# Substitutions in a minibinder against a Halomarina luciferase family protein

The target is a luciferase family protein from an unclassified Halomarina, possibly a single domain of it.

Target sequence: MSIDTNLDSSSRVEEVIGEVARWPGITVADHRYGGREFRLGEREVGHVHYTGTVDIAFPKLVHDALVDAGWTEAHHVVPHSTWTTFRVRSDADVQRALDLLRLSYLYNALSRADTPDAAAALDAVDLGAELDRIDPPTVVRKRFAALRDRVGY

The binder has 71 residues and begins as: SLKELLEKYKKEELEYVEKNYPSLSKKDREILAEIFAYYSPPDEVSDEDQKEYNKLKDEYEEKSEKFASKI

Predicted starting complex, target first:
């Protein structure tokens, strides 16, 4: 982390924030107790603390699959919840954090495809290409396919 | 409805908390179960129910933070 700024944050956290902030439909707000929160309309996609902790809520099936596959961990305070906690400690962790946030973004966009912010997100996205790039566990890919079919996207 | 879903979650979380936090008082286990139940965002709800959940989550985040400082 550079000391030459008035923000007490690491460059890796700033990279995550800067990247997610560019995603269509995303708004960024201050997160309680030090960090940034990403929203797609009324739904929180996730948040990052300036300490490097990334918290993301997923539907339970997706949450369990990602935790079981070692992509992220159950939430450090509420481990039984649908929240996950991922710590950014290396340059490689930045990409994993972005991929996890991207999965949440895509899921929330699909699940609320009838809202303006989600529609804008989906217009900018090739879901098949995104899932091929991220290559999440098969259970997760199947859940996205089922949701896509149900909402007619 | 949102209220029915959250009450269902509360019952499920109490079973989990009773099993995994036996050293907490009964009162504290009930508080923790409520926090866990309201902490997980609902998956597919109307825009109106999502706004109501967001308001409730803000209230429960304060409660969660106070409770976490005790453990």
């Amino acid at each position: 982390m550079s000391i030459d700024t008035n923000l007490d944050s690491s460059s890796r956290v700033e990279e995550v924030i800067g990247e997610v902030a560019r995603w269509p439909g995303i708004t960024v707000a201050d997160h309680r107790y030090g960090g940034r929160e990403f929203r797609l309309g009324e739904r929180e996609v996730g948040h990052v603390h300036y300490t490097g902790t990334v918290d993301i809520a997923f539907p339970k099936l997706v949450h369990d699959a990602l935790v079981d596959a070692g992509w992220t961990e159950a939430h450090h305070v509420v481990p039984h919840s649908t929240w996950t906690t991922f710590r950014v400690r290396s340059d490689a962790d930045v990409q994993r954090a972005l991929d996890l946030l991207r999965l949440s973004y895509l899921y929330n966009a699909l699940s609320r495809a009838d809202t303006p912010d989600a529609a804008a997100a989906l217009d900018a996205v090739d879901l098949g290409a995104e899932l091929d790039r991220i290559d999440p566990p098969t259970v997760v890919r199947k859940r996205f396919a089922a949701l896509r079919d149900r909402v007619g996207y | 409805s949102l209220k029915e879903l959250l009450e269902k979650y509360k019952k499920e979380e109490l079973e989990y908390v009773e099993k995994n936090y036996p050293s907490l008082s009964k009162k504290d286990r009930e508080i923790l179960a409520e926090i866990f139940a309201y902490y997980s965002p609902p998956d597919e709800v109307s825009d109106e129910d999502q706004k109501e959940y967001n308001k409730l989550k803000d209230e429960y985040e304060e409660k969660s933070e106070k409770f976490a400082s005790k453990i």

The site spans loops, strands and helices. The binder's first two helices meet the target's V78, H80 and W83, the following loop reaches P59 and Y107, and the third helix runs past R112, R43, E42 and Y33. All structures and outcomes here are computed predictions, untested by experiment. Each mutant is compared with its parent, the best design so far.

## D to A at position 43 and K to R at position 51

The binder's loop residue D43 rests on target P59 and Y107, hydrogen bonds to Y107 and forms a salt bridge with R143. Binder K51, in helix 3, touches target E42. Set against the parent, the mutant is predicted to bind more weakly. It has no reliable pose, and the two effects cannot be separated.

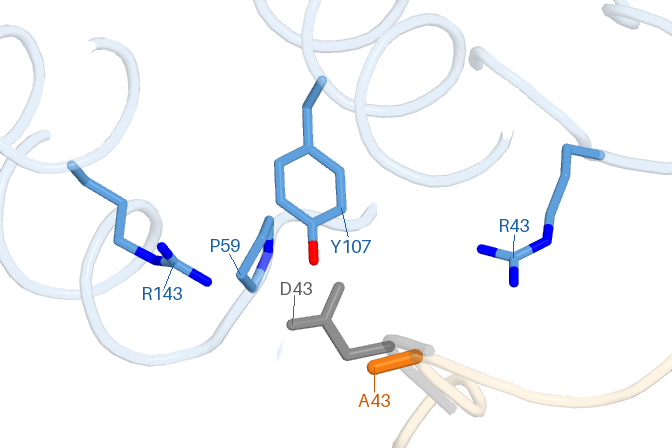
D to A at position 43, with the old side chain gray, the new one orange and target R43, P59, Y107 and R143 blue. These views use one predicted model apiece and draw its polar contacts as dashes; the description keeps to bonds found in a majority of the models.

## D to E at position 43 and E to L at position 62

The same aspartate changes along with binder E62, which grazes target R32 from helix 3. Predicted binding remains comparable, and the parent stays. Binder E43 keeps target P59 and hydrogen bonds to the K60 backbone, giving up Y107 and R143; binder L62 still only grazes R32. A longer acid seems tolerable at position 43.

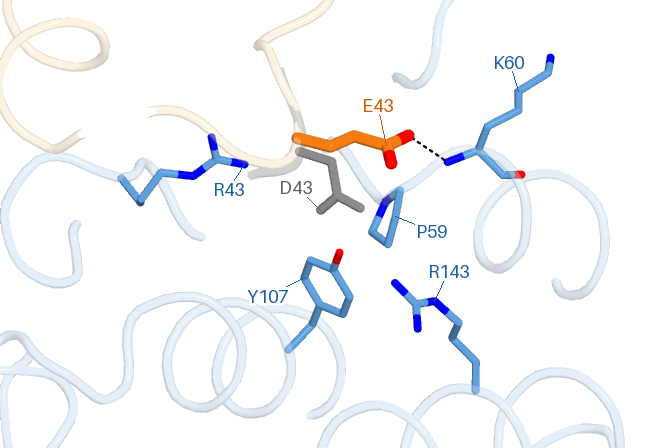
D to E at position 43, with target P59, K60, Y107 and R143.

## D to N at position 43

An amide replaces the carboxylate that meets target Y107 and R143. The substitution is expected to make a looser binder than the parent. No dependable pose emerges, but since asparagine nearly preserves the shape, the lost charge is the likely cause.

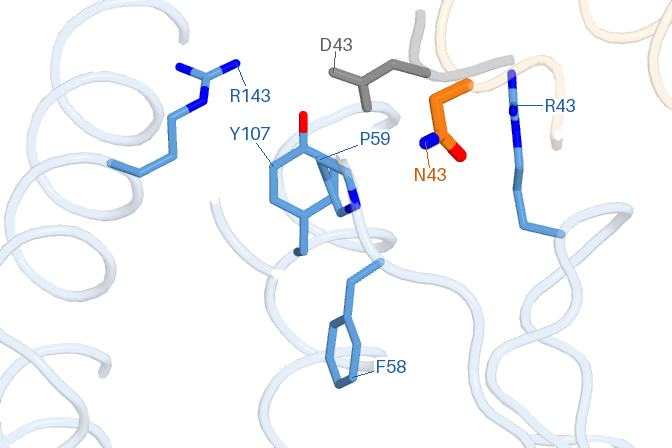
D to N at position 43, with target F58, P59, Y107 and R143.

## D to G at position 43

Glycine removes the side chain lying against target P59 and Y107. Against the parent, this mutant loses on predicted affinity. Its placement is uncertain; the missing carboxylate and a more flexible loop could both contribute.

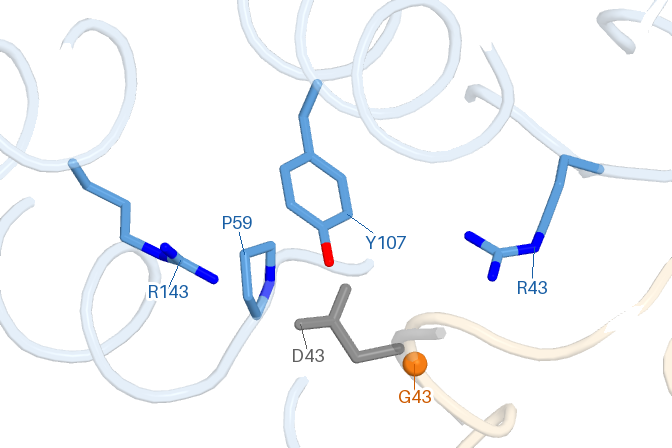
D to G at position 43, with target R43, P59, Y107 and R143.

## I to L at position 35 and D to E at position 58

Binder I35, in helix 2, has no lasting target contact, and D58, in helix 3, brushes target R32. The pair yields a binder predicted to grip more firmly, and it becomes the parent. Neither position gains a contact, but binder F36 now meets target H80 and binder E61 meets target R32. The helices may seat better, though neither substitution can take the credit alone.

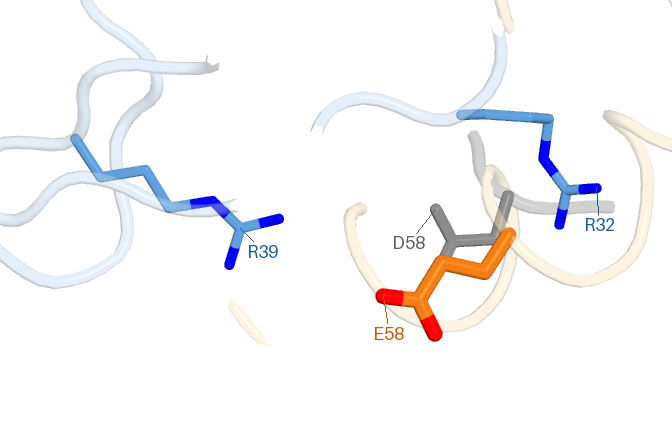
D to E at position 58, with target R32 and R39.

## E to D at position 62

In this parent, binder E62 forms a salt bridge with target R32. When it is shortened, computed binding stays flat, and glutamate is retained. Aspartate makes the same bridge, which probably explains the tie.

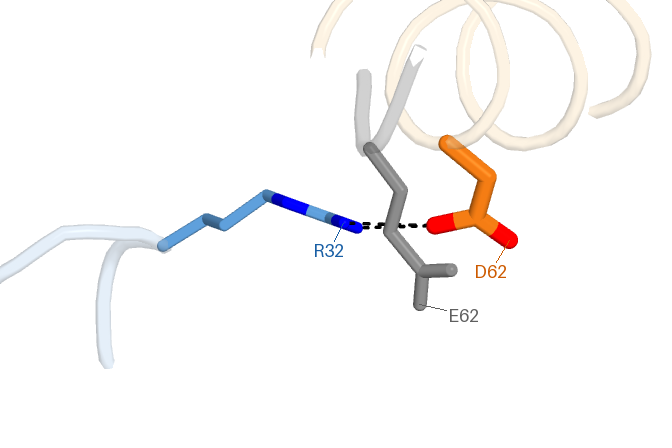
E to D at position 62, with target R32.

## D to G at position 47

Binder D47, early in helix 3, pairs with target R112. Beside the parent, the mutant is predicted to bind far more weakly. It cannot be placed with confidence. Glycine cannot form the salt bridge and may also loosen the helix.

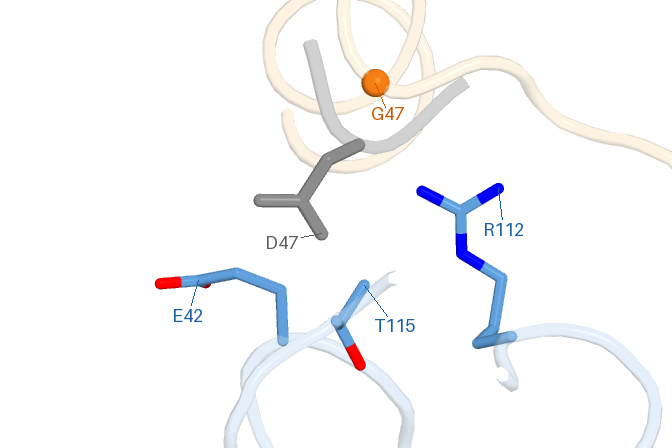
D to G at position 47, with target E42, R112 and T115.

## E to M at position 65

Binder E65, late in helix 3, lies against target Y33. Modelled binding remains comparable after the substitution, which is not kept. Methionine finds no steady partner, and binder E61 leaves target R32, so these contacts appear dispensable in this parent.

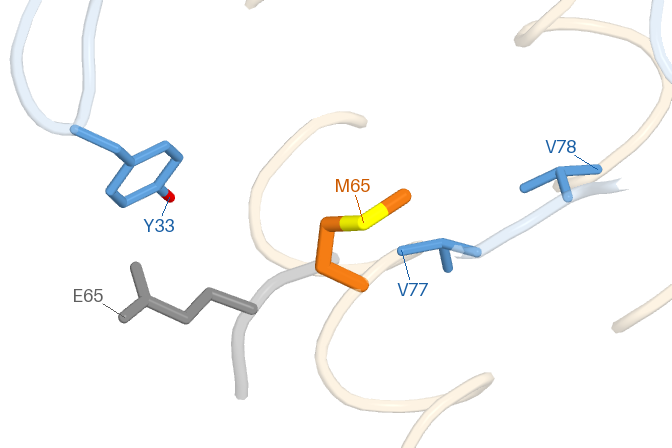
E to M at position 65, with target Y33, V77 and V78.

## E to K at position 13

Binder E13, in helix 1, hydrogen bonds to target H80. Reversing its charge is expected to make a tighter binder, and this mutant becomes the parent. Lysine lies against H80 and hydrogen bonds to both its side chain and its backbone. The pose shifts: binder Y39 and S40 gain backbone hydrogen bonds to target T82, while Y39 loses its contacts with target H75 and its hydrogen bond to W83. A closer fit to this target loop plausibly explains the gain.

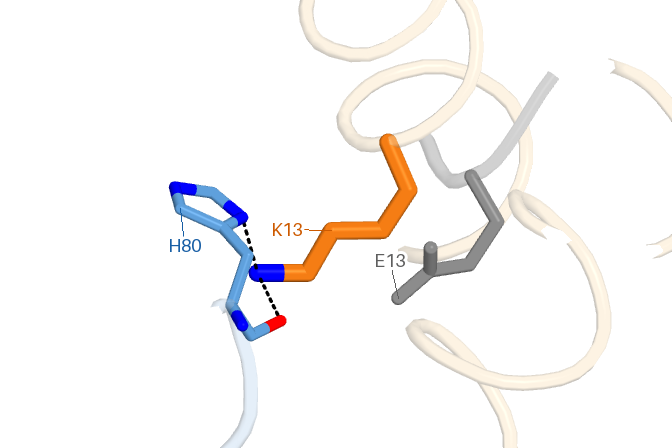
E to K at position 13, with target H80.

## Y to F at position 16 and A to I at position 68

Binder Y16, in helix 1, leans on target H80, and binder A68, in helix 3, on target V77. Against the parent, the mutant loses heavily on predicted affinity. No trustworthy pose remains. The lost hydroxyl, crowding by isoleucine, or both may be responsible.

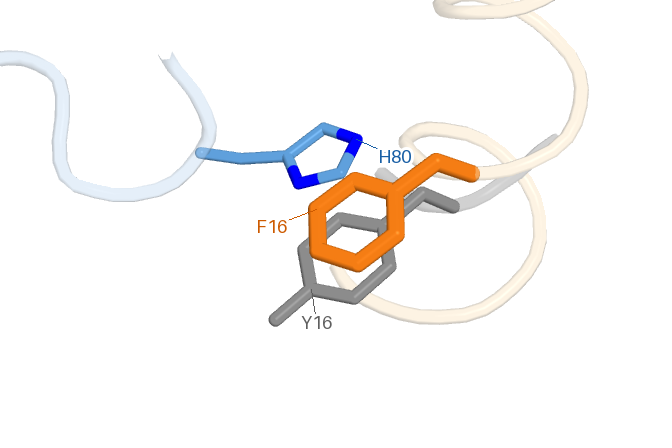
Y to F at position 16, with target H80.

## F to Y at position 36

Binder F36, in helix 2, covers target V78, P79 and H80. Tyrosine yields a binder predicted to grip about as firmly, so the parent stands. The new ring touches target V78, H80 and S81 and hydrogen bonds to the H80 backbone. Binder D43 and E44 gain links to target K60 and R150, respectively, but binder K13 loses H80 entirely. These changes may cancel.

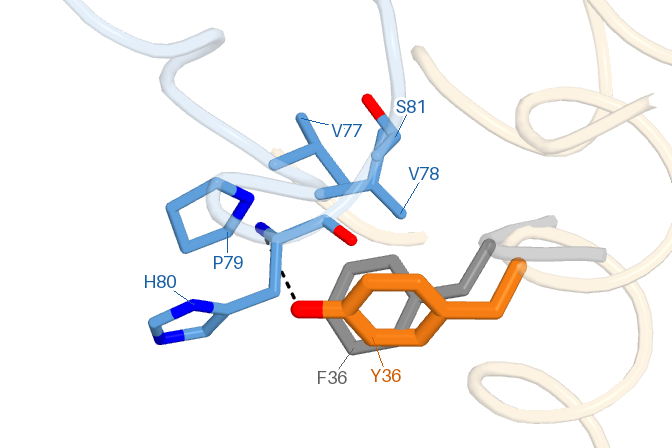
F to Y at position 36, with target V78, P79, H80 and S81.

## E to K at position 18

Binder E18, in helix 1, has no persistent target contact. With lysine there, predicted binding stays level, and the parent is kept. Lysine also finds no partner, which probably accounts for the result, although binder D43 loses its hydrogen bond to target Y107.

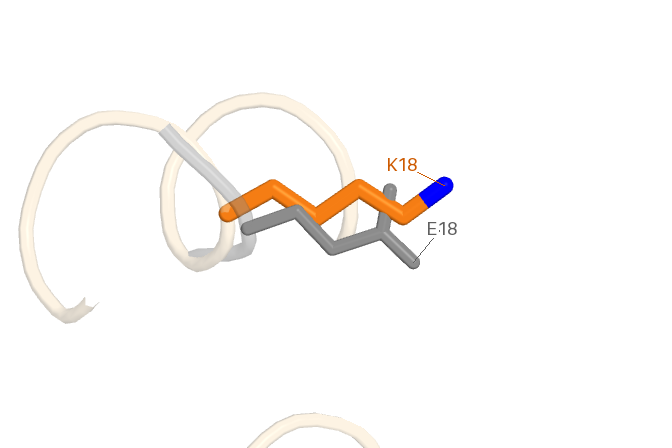
E to K at position 18, with the parent laid onto the mutant's pose and no target residue near enough to draw.

## E to K at position 65

Binder E65 again starts out against target Y33. Compared with the parent, the mutant is predicted to bind more weakly. Lysine still touches Y33, but binder A68 parts from target V77. Since methionine is tolerated in the earlier parent, the added positive charge is a likelier cause than the lost acid.

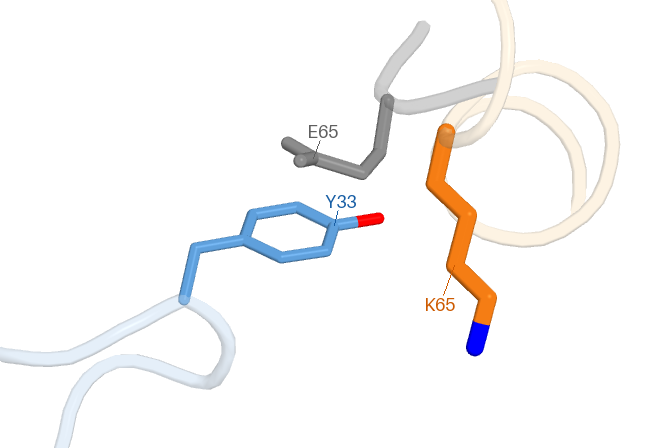
E to K at position 65, with target Y33.

## Q to Y at position 50

Binder Q50, in helix 3, sits against target E42 and R43 and hydrogen bonds to the latter. Predicted binding deteriorates sharply with tyrosine. The mutant has no convincing pose; a bulky, rigid ring may not fit where the flexible amide does.

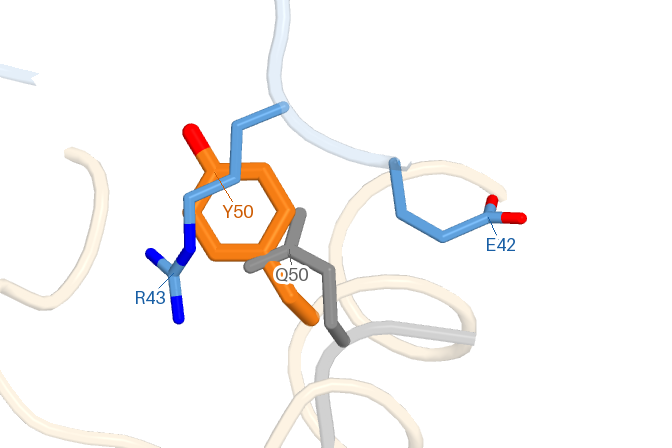
Q to Y at position 50, laid onto the parent's pose, with target E42 and R43.

## L to I at position 32 and L to M at position 35

These leucines in binder helix 2 only skim target V77 and V78, respectively. Together the substitutions are expected to make a much looser binder. Isoleucine makes no steady contact, methionine settles on V78, and the pose shifts. Binder E44, S69 and K70 gain contacts, but hydrogen bonds are lost from binder K13 to target H80 and from binder Y39 and S40 to target T82. Those losses may outweigh the gains, though neither substitution is tested alone.

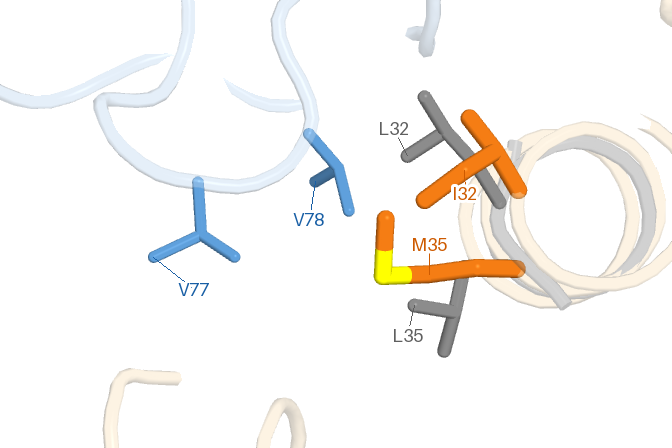
L to I at position 32 and L to M at position 35, with target V77 and V78.

## D to M at position 43

In the current parent, binder D43 touches target P59 and hydrogen bonds to Y107. The methionine mutant loses on computed affinity. Methionine lies against both residues and its backbone bonds to target R43, but binder S40, P42 and V45 lose backbone hydrogen bonds to the target. Nonpolar contact apparently cannot replace the carboxylate.

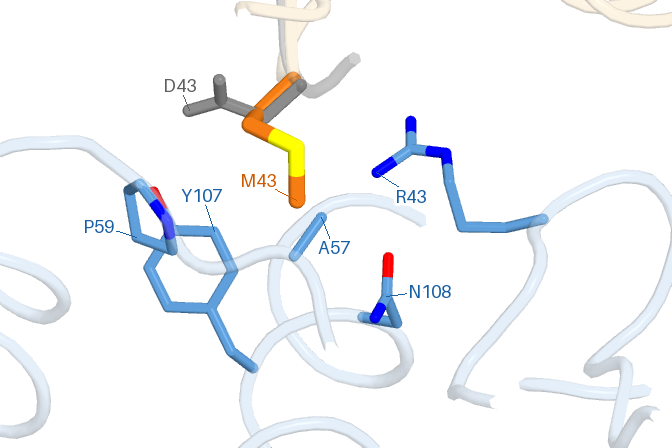
D to M at position 43, with target R43, A57, P59 and Y107.

## E to D at position 62, with K13 present

Binder E62 now makes only glancing contact with target Y33. Shortening it yields a binder predicted to grip far more firmly, and the substitution is kept. Aspartate forms a salt bridge with target R32 and a hydrogen bond to Y33. Binder D43, E44 and E61 gain contacts with target K60, R150 and R32, respectively, while binder K13, S40 and P42 each lose a hydrogen bond. The same substitution ties in a parent differing only at position 13, so the pose adopted with lysine probably lets the shorter acid engage both partners.

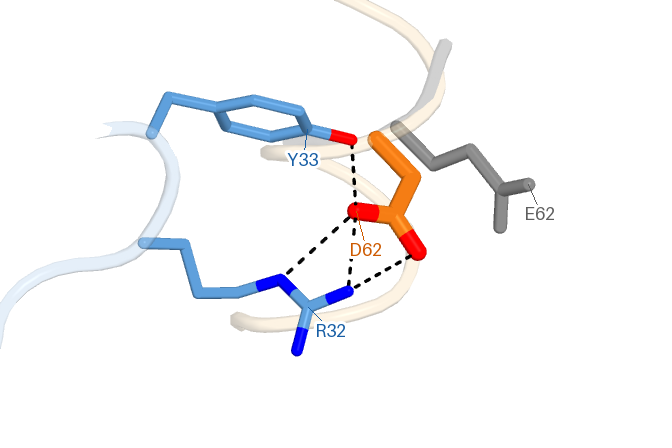
E to D at position 62, with target R32 and Y33.

## What the target asks of a binder

This last mutant is the best design overall, with a confidently modelled interface and far better predicted binding than the start. It carries E to K at position 13, I to L at position 35, D to E at position 58 and E to D at position 62.

Final sequence: SLKELLEKYKKEKLEYVEKNYPSLSKKDREILAELFAYYSPPDEVSDEDQKEYNKLKEEYEDKSEKFASKI

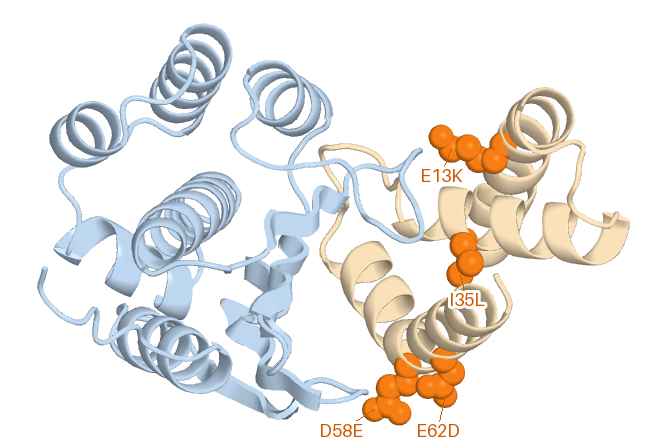
The final complex, with the target pale blue, the binder pale orange and side chains that differ from the start as orange spheres.

The predictions favor binder acids facing the target's arginines: D47 at R43 and R112, E44 at R150, and E58 and D62 at R32. They also favor an acid at binder position 43, beside target P59 and K60, and glutamine over tyrosine at position 50, against target E42 and R43. Along the target stretch from V77 to W83, the favored design uses K13 for hydrogen bonding and the rings of Y16, F36 and Y39 for packing, with tyrosine also acceptable at position 36.

They disfavor neutral residues at position 43, glycine at 47 and lysine at 65, as well as F16 paired with I68 and I32 paired with M35. Their preference for aspartate at position 62 depends on context, appearing here only alongside lysine at position 13.